# Fitting a nanobody to MsrB, mutation by mutation

A loop tryptophan, with its broad indole ring, is the landmark of our site on peptide methionine sulfoxide reductase MsrB, an enzyme that repairs oxidized methionine.

The target sequence: MADPKHKSEREWSEELTPQQYHVLREKGTERPFSGEYDEFFEQGEYVCAGCGQKLFASDAKYSSGCGWPAFTRPSMGDAVAEHRDTTHGMIRTEVTCAKCDGHLGHVFPDGPVDQGGLRYCINSAALEFSGDTTDNKGE

The starting nanobody: EVKLVESGGGLVQPGGSLRLSCAASGSSFPLEFFGWYRQTPGKQRDLVADITYDGTTYYGDSVKGRFTISRDNTKNTVYLQMNSLKPEDTAVYYCYGSVFFEQTYWGQGTQVTVSS

Structure prediction before any mutation:
């Protein structure tokens, strides 16, 4: 399989839905409360909709009430990359998929204090859910 | 605290028009999504229309072509021009706004009644 960081924008546009392309490649934000995974709490894993890399797990997902999927942490520290974003006169931290550079959302320091204080606010269109019986909790 | 204040509701005959306004105050940052939901008794709120800070619009299917949303970022105000109103448009219309993934805020609602 070719390195996803070298895939052309034409190839991305042919493989992704328009909404996925808008989010992952054009850095768009889906409308609040519209995403498939906003109020979705099934057990499993969330992979990048562009390249399939594991990004988040259901055990880190929580209801923030903000209108987008929220996670306290990525599944592995190197699954995502973080970039300073100064658009709109704000200083925010953009979160991208480390494998394909697809835009995922942003991370904020207003998450649950008892779970590290971070809120990864992620577009549903950047994710695909993979439900499985493999649970990393326990044995 | 962000505060949203709606105005412009009222009673109108079928086929008539109304223009709703909603002004936002108390936000240090621009609302990324700004618009309206509506609710009839016993039902969930439904998205009517919204508009992003850079002007991208979305309309619910039942209002597309009849309603027009716009915003004035210098006044932190969103407008909903409602034309060709039908009895089915009767509802409480709630302004809403969202600040860059932080939180969604709601107004108190304004009644729109379409009846002869």
């Amino acid at each position: 399989m070719a390195d996803p960081k070298h895939k052309s924008e034409r190839e991305w546009s042919e493989e992704l839905t328009p909404q996925q392309y808008h989010v992952l490649r054009e850095k768009g934000t889906e409308r609040p409360f519209s995403g498939e995974y906003d109020e979705f709490f099934e057990q499993g894993e969330y992979v990048c909709a562009g390249c399939g890399q594991k990004l988040f797990a259901s055990d880190a997902k929580y209801s923030s009430g903000c209108g987008w999927p929220a996670f306290t942490r990525p599944s592995m520290g190197d699954a995502v990359a973080e970039h300073r974003d100064t658009t709109h006169g704000m200083i925010r931290t953009e979160v991208t998929c480390a494998k394909c550079d697809g835009h995922l959302g942003h991370v904020f320091p207003d998450g649950p204090v008892d779970q590290g204080g971070l809120r990864y606010c992620i577009n549903s269109a950047a994710l695909e859910f993979s439900g499985d019986t493999t649970d990393n909790k326990g044995e | 605290e962000v505060k949203l204040v709606e105005s412009g509701g009222g009673l109108v005959q079928p086929g008539g028009s109304l223009r709703l306004s909603c002004a936002a105050s108390g936000s240090s940052f621009p609302l990324e999504f700004f618009g309206w939901y509506r609710q009839t008794p016993g039902k969930q709120r439904d998205l009517v229309a919204d508009i992003t800070y850079d002007g991208t619009t979305y309309y619910g299917d039942s209002v597309k072509g009849r309603f027009t949303i716009s915003r004035d970022n210098t006044k932190n105000t969103v407008y909903l021009q409602m034309n060709s109103l039908k009895p089915e448009d009767t509802a409480v219309y709630y302004c809403y706004g969202s600040v860059f993934f932080e939180q969604t805020y709601w107004g108190q609602g304004t009644q729109v009644t379409v009846s002869s």

Numbering runs sequentially along each chain and follows no antibody scheme. At the outset, the binder's CDR3 loop sets Phe101 against that tryptophan, target Trp68, and Phe100 against target His88 and Met90. Binder Phe33, in CDR1, covers target Thr29, Arg31 and Pro32, while binder Asp50, in CDR2, forms a salt bridge with Arg31.

Every structure and binding outcome here is computed rather than measured. Each trial modifies the best design so far, called the reference, and only improvements are carried forward.

## Trial 1: Phe29His + Glu32Lys + Phe33Gly

Problem: Is binding diminished in the CDR1 variant Phe29His + Glu32Lys + Phe33Gly?

Solution: Yes, predicted binding is diminished, and the reference stands. Binder Phe29 had touched target Met90, while Glu32 had no steady partner. Glycine removes the ring covering target Thr29, Arg31 and Pro32, a plausible cost, but the variant has no reliable pose to confirm it.

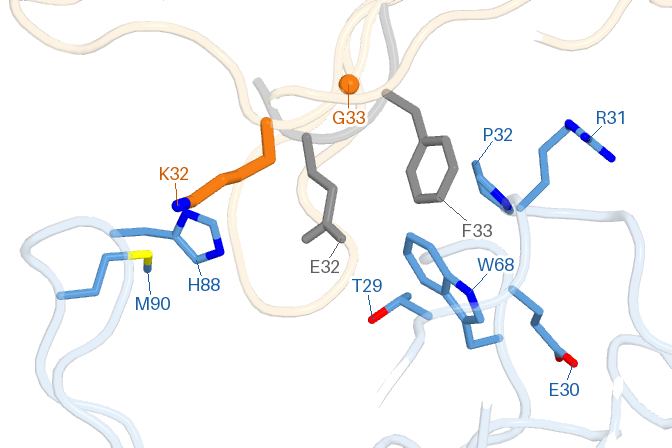
Phe33Gly and Glu32Lys overlaid on the reference pose near target Thr29, Arg31 and Pro32, with old side chains gray, new ones orange and target residues blue. Each close-up shows one of several predicted models, with close polar atoms joined by dashes; only those that persist from model to model count as bonds in the text.

## Trial 2: Phe29Tyr + Phe101Ile + Gln103Ala

Problem: If Phe29Tyr + Phe101Ile + Gln103Ala were adopted, would it be worth keeping?

Solution: Yes, modelled binding improves, and this becomes the reference. Tyr29 reaches target Gly89 as well as Met90. Ile101 retains target Thr29, Trp68, His106, Phe108 and Cys121 and adds Ile122 and Asn123, so this pocket apparently needs no aromatic ring. The backbone hydrogen bond to target Arg119 passes from binder position 101 to Glu102, and Ala103 grazes Trp68. No mutation can be credited alone.

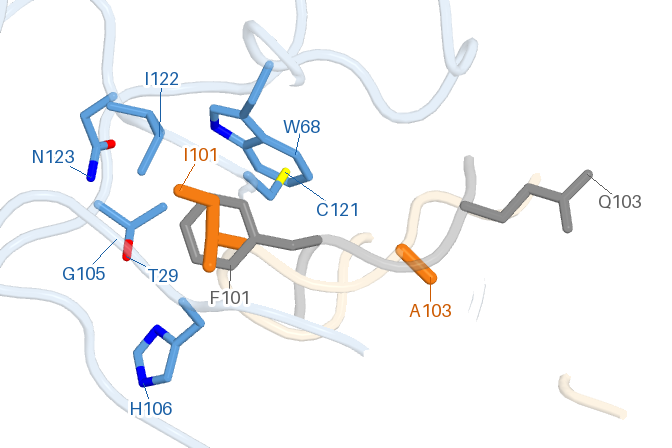
Phe101Ile and Gln103Ala with target Trp68, His106, Cys121, Ile122 and Asn123.

## Trial 3: Phe33Tyr + Tyr58Glu + Thr104Asn

Problem: Does Phe33Tyr + Tyr58Glu + Thr104Asn bind less well than the reference?

Solution: Yes, far less well in the prediction. In the reference, binder Phe33 and CDR2's Tyr58 both meet target Arg31, while Thr104 touches the target's own Phe33 and hydrogen-bonds to its Cys66 backbone. More polar replacements may disturb these fits, though the variant cannot be placed with confidence.

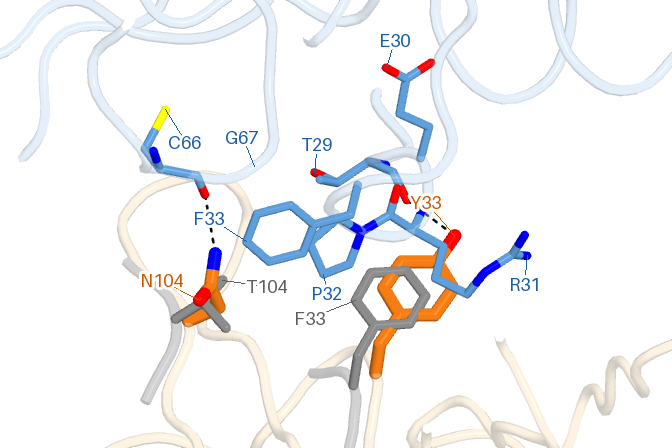
Phe33Tyr and Thr104Asn with target Arg31, Pro32, Phe33 and Cys66.

## Trial 4: Ile101Met

Problem: Is binding diminished in the Ile101Met variant?

Solution: No, computed binding is greatly enhanced, giving a new reference. Met101 keeps target Thr29, Trp68, Phe108 and Cys121, trades His106, Ile122 and Asn123 for Gly105, and regains the backbone hydrogen bond to Arg119. Elsewhere, binder Glu32 now hydrogen-bonds to target Thr29, and Phe100 gains a backbone hydrogen bond to target Arg92.

Methionine is unbranched and flexible, and its sulfur interacts well with aromatic rings. It probably fits between the target's Trp68 and Phe108 in a way that lets the surrounding loop settle.

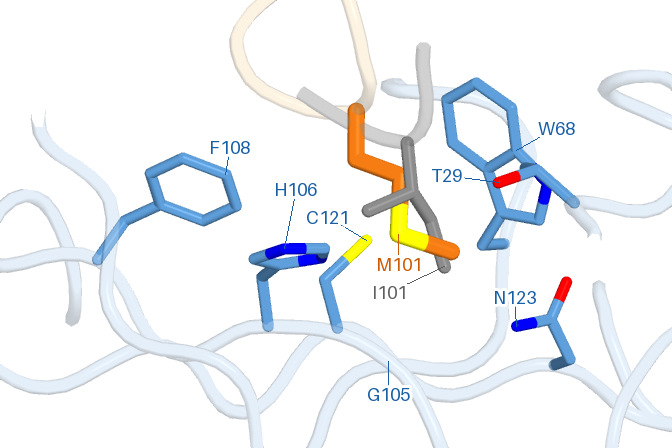
Ile101Met among target Thr29, Trp68, Gly105, Phe108 and Cys121.

## Trial 5: Phe33Leu

Problem: Would Phe33Leu be worth keeping in the binder?

Solution: No, predicted binding declines sharply. Leucine still touches target Arg31 and Pro32 but loses Thr29 and Glu30. Binder Glu32 also loses its hydrogen bond to Thr29, and Glu102 leaves target Met90. Hydrophobicity alone seems insufficient: the broad, flat ring probably spans this target loop as leucine cannot.

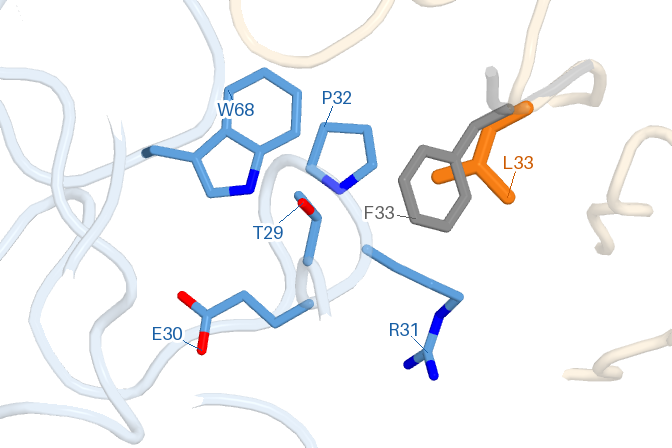
Phe33Leu beside target Thr29, Glu30, Arg31 and Pro32.

## Trial 6: Glu32Asp + Met101Tyr + Glu102Tyr

Problem: Does Glu32Asp + Met101Tyr + Glu102Tyr bind less well than the reference?

Solution: Yes, it is expected to bind far less well, and no trustworthy pose emerges. The shorter Asp32 may miss target Thr29, and Tyr102 adds bulk where glutamate met target Met90 and Phe108. The pocket accepted phenylalanine at 101, so if Tyr101 is at fault, its added hydroxyl is a suspect.

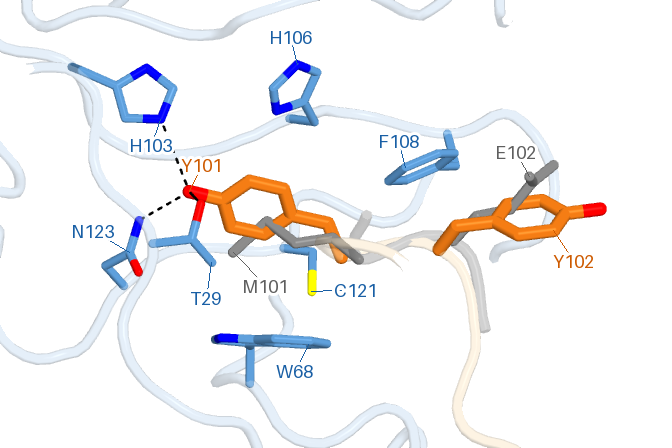
Met101Tyr and Glu102Tyr with target Trp68, His106, Phe108 and Cys121.

## Trial 7: Ala103Phe

Problem: Is binding diminished by Ala103Phe, in CDR3?

Solution: Yes, modelled binding is greatly diminished. Alanine only brushed target Cys66, and phenylalanine finds no steady partner. The contacts do not explain so large a loss; perhaps the ring disturbs the loop's shape.

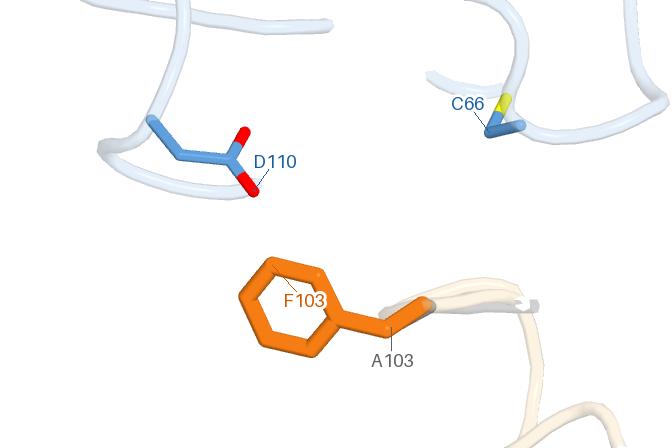
Ala103Phe with target Cys66 and Asp110.

## Trial 8: Phe34Met + Val99Ile + Glu102Leu

Problem: If Phe34Met + Val99Ile + Glu102Leu were adopted, would it be worth keeping?

Solution: Yes, predicted binding improves, and this variant becomes the reference. The mutated positions keep their partners: 34 has none, 99 touches target Met90, and 102 touches target Met90 and Phe108 with a backbone hydrogen bond to Arg119. Framework Tyr37 newly meets target Phe33. Isoleucine and leucine may better suit the nonpolar surface around Met90, but the individual effects cannot be separated.

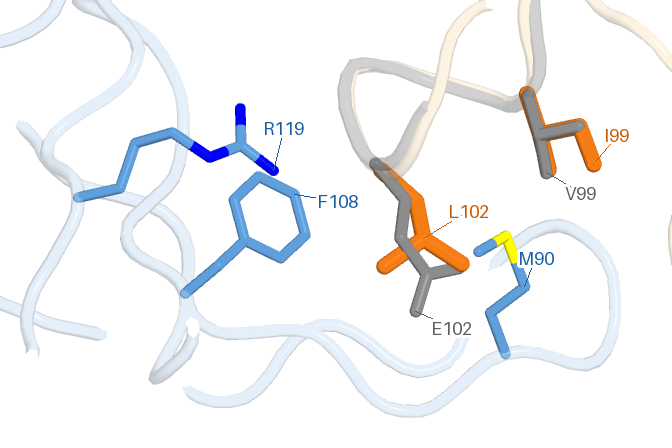
Glu102Leu and Val99Ile with target Met90, Phe108 and Arg119.

## Trial 9: Glu32Gln + Phe33Tyr + Phe100Asp

Problem: Does Glu32Gln + Phe33Tyr + Phe100Asp bind less well than the reference?

Solution: Yes, far less well, as computed. Asp100 gains a salt bridge with target Arg92 and a hydrogen bond to Thr29, but gives up the ring's contacts with His88 and Met90. Gln32 moves from target Thr29 to His88, Tyr33 also loses Thr29, and binder Asp50 loses its packing against target Arg31. New polar bonds must pay for displaced water, and here they may not offset the lost packing.

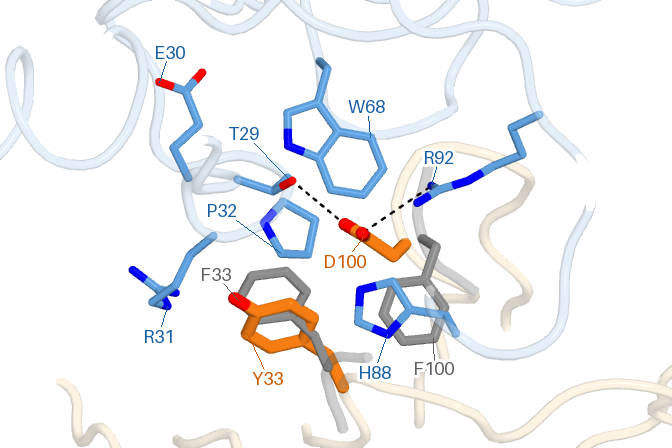
Phe100Asp and Phe33Tyr with target Thr29, Arg31, His88 and Arg92.

## Trial 10: Tyr58Phe

Problem: Is binding diminished in the Tyr58Phe variant?

Solution: No, predicted binding is about the same, so the reference stays. The ring still rests against target Arg31, although binder Glu32 loses its packing against target Thr29. The hydroxyl at 58 appears dispensable.

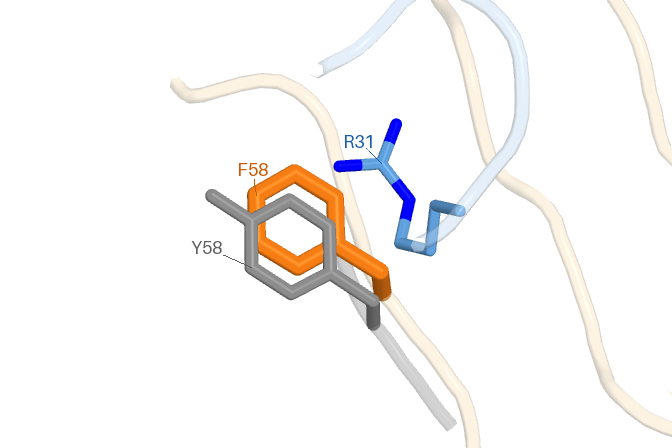
Tyr58Phe beside target Arg31.

## Trial 11: Tyr58His

Problem: Would Tyr58His be worth keeping?

Solution: Not especially; modelled binding barely changes, and tyrosine stays. Histidine also lies against target Arg31. Flat rings commonly pair well with arginine's planar guanidinium group, which may explain why these side chains serve alike.

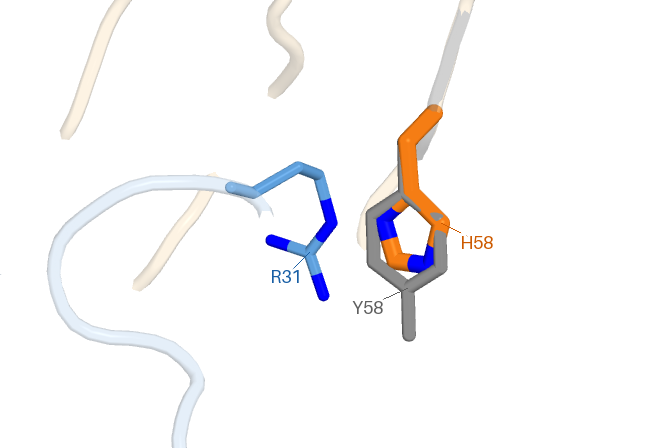
Tyr58His beside target Arg31.

## Trial 12: Pro30Asn + Asp50Gln + Tyr58Glu

Problem: Does Pro30Asn + Asp50Gln + Tyr58Glu bind less well than the reference?

Solution: Yes, predicted binding is far weaker, with no dependable pose. Pro30 only grazed target His88, whereas Asp50 and Tyr58 offered target Arg31 a salt bridge and a ring. Losing both is a likely cost, and a new negative charge at 58 does not rescue the combination.

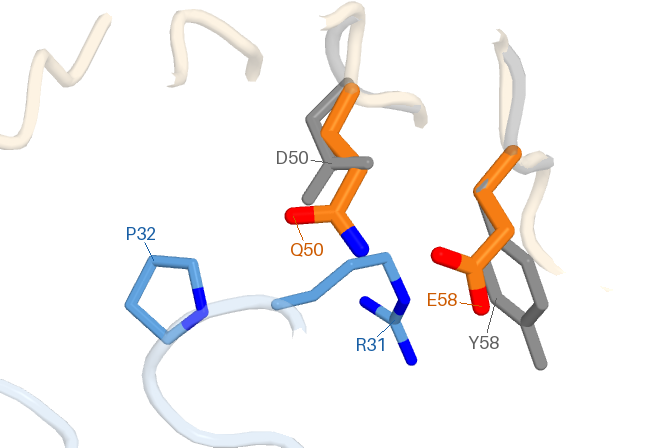
Asp50Gln and Tyr58Glu overlaid on the reference pose beside target Arg31 and Pro32.

## Trial 13: Ser28Lys + Thr56Gly + Phe100Gly

Problem: Is binding diminished by Ser28Lys + Thr56Gly + Phe100Gly?

Solution: Yes, computed binding is diminished. Positions 28 and 56 have no steady target contact before or after. Gly100 preserves the backbone hydrogen bond to target Arg92 but loses the packing against His88, Met90 and Arg92, and binder Leu102 also leaves Met90. The missing ring is the likeliest cause, though it is not tested alone.

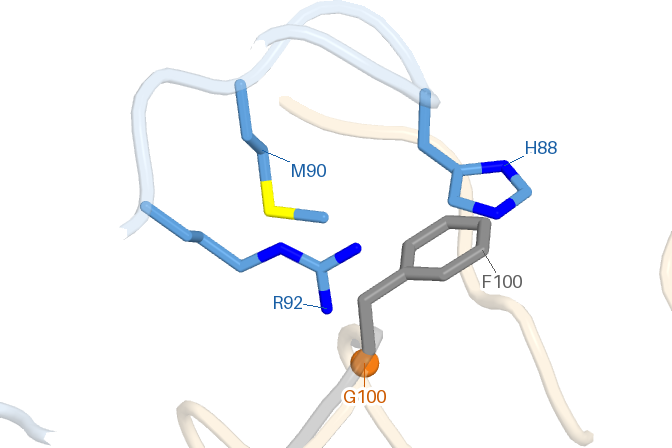
Phe100Gly with target His88, Met90 and Arg92.

## Trial 14: Tyr29Ile + Tyr58Met + Ser98Lys

Problem: If Tyr29Ile + Tyr58Met + Ser98Lys were adopted, would it be worth keeping?

Solution: No, expected binding declines steeply, and the pose becomes uncertain. Ser98, in CDR3, lightly touched target Pro32 and Trp68, where a long, charged lysine may not fit. Removing the rings that faced target Gly89, Met90 and Arg31 could also contribute.

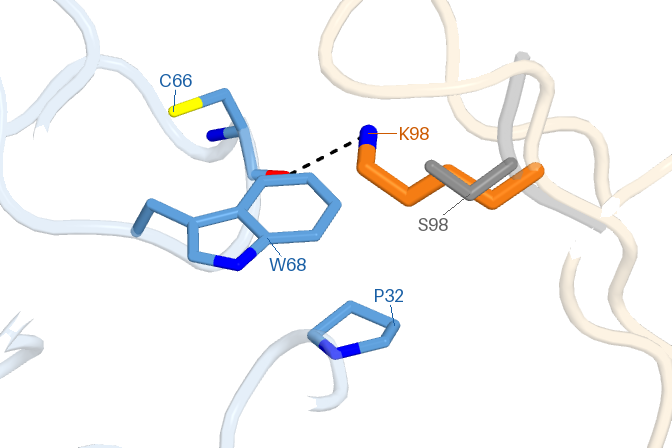
Ser98Lys with target Pro32, Cys66 and Trp68.

## Trial 15: Phe33Tyr + Phe100Met + Thr104Leu

Problem: Does Phe33Tyr + Phe100Met + Thr104Leu bind less well than the reference?

Solution: Yes, far less well in the prediction, which settles on no convincing arrangement. Met100 lacks the ring that met target His88 and Met90, and leucine's side chain cannot replace Thr104's hydrogen bond to the target's Cys66 backbone. Binder Tyr33 again accompanies a large loss, but again alongside other mutations.

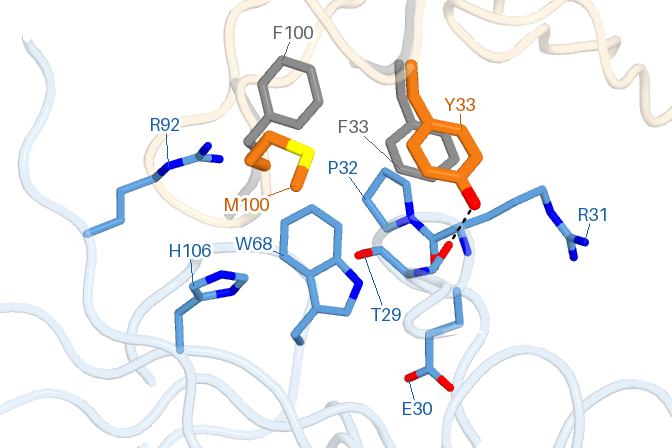
Phe33Tyr and Phe100Met with target Thr29, Arg31, Pro32 and Arg92.

## Trial 16: Tyr58Gln + Ile99Ala + Met101Tyr

Problem: Is binding diminished by Tyr58Gln + Ile99Ala + Met101Tyr?

Solution: Yes, modelled binding is greatly diminished, and the new contacts cannot be read reliably. Gln58 removes a ring from target Arg31, Ala99 offers target Met90 less surface, and Tyr101 may crowd the pocket at target Trp68. Any of these could matter.

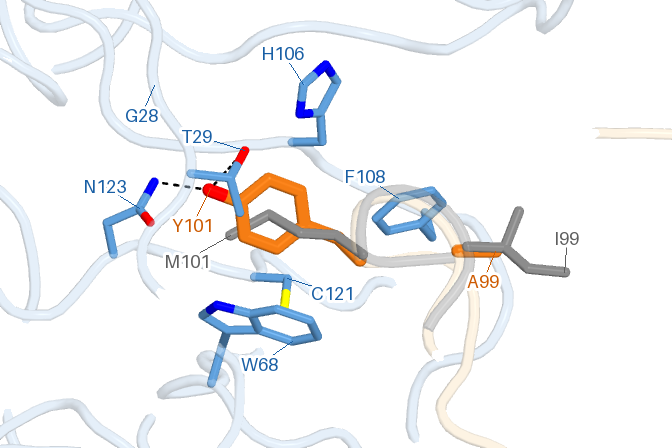
Met101Tyr and Ile99Ala with target Thr29, Trp68, Phe108 and Cys121.

## Trial 17: Asp54Glu

Problem: Would Asp54Glu, in CDR2, be worth keeping?

Solution: Not especially; predicted binding barely changes, and the reference stands. Neither side chain steadily touches the target and the charge is conserved, which probably accounts for the indifference.

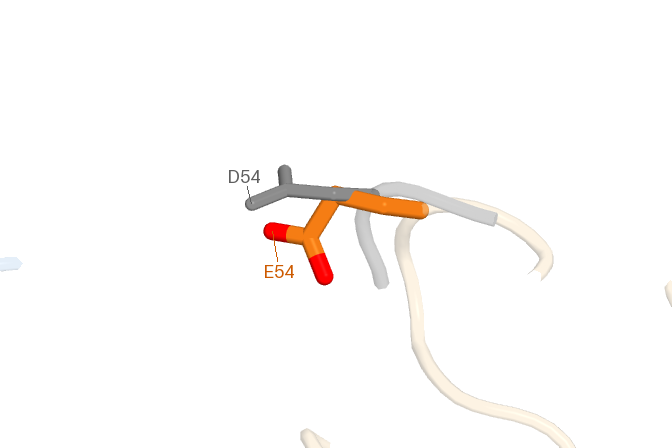
Asp54Glu, with no target residue near enough to draw.

## What MsrB wants from a binder

The best design overall comes from trial 8: EVKLVESGGGLVQPGGSLRLSCAASGSSYPLEFMGWYRQTPGKQRDLVADITYDGTTYYGDSVKGRFTISRDNTKNTVYLQMNSLKPEDTAVYYCYGSIFMLATYWGQGTQVTVSS

It carries Phe29Tyr + Phe34Met + Val99Ile + Phe101Met + Glu102Leu + Gln103Ala. Its interface is confidently modelled, and its predicted binding is far better than the starting nanobody's.

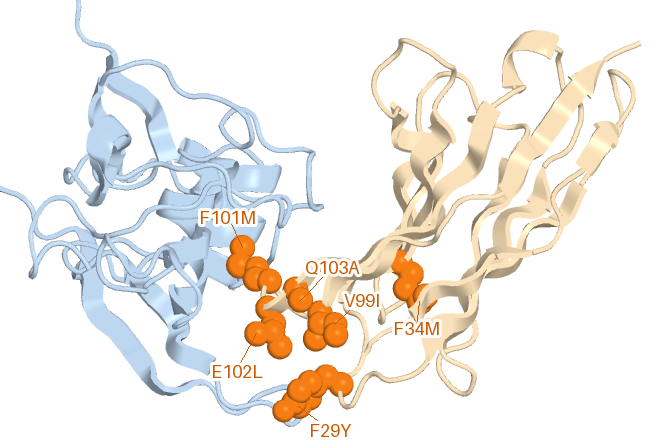
The final complex, with the target pale blue, the binder pale orange and side chains that differ from the start as orange spheres.

The predictions favor methionine at binder position 101, among target Trp68, Phe108 and Cys121, in a loop with backbone hydrogen bonds to target Arg92 and Arg119. Around target Met90 they favor aromatic and aliphatic side chains, namely binder Tyr29, Ile99, Phe100 and Leu102, though that evidence comes from combined mutations.

Along the target loop from Thr29 to Pro32, they favor phenylalanine at binder 33 and accept tyrosine, phenylalanine or histidine at 58. Less directly, they support preserving the polar bonds of binder Glu32, Asp50 and Thr104.

They argue most clearly against leucine at binder 33 and phenylalanine in place of the small Ala103. Tyrosine at 33 or 101, lysine at 98 and removal of the ring at 100 appear only in losing combinations, and are best avoided until tested singly.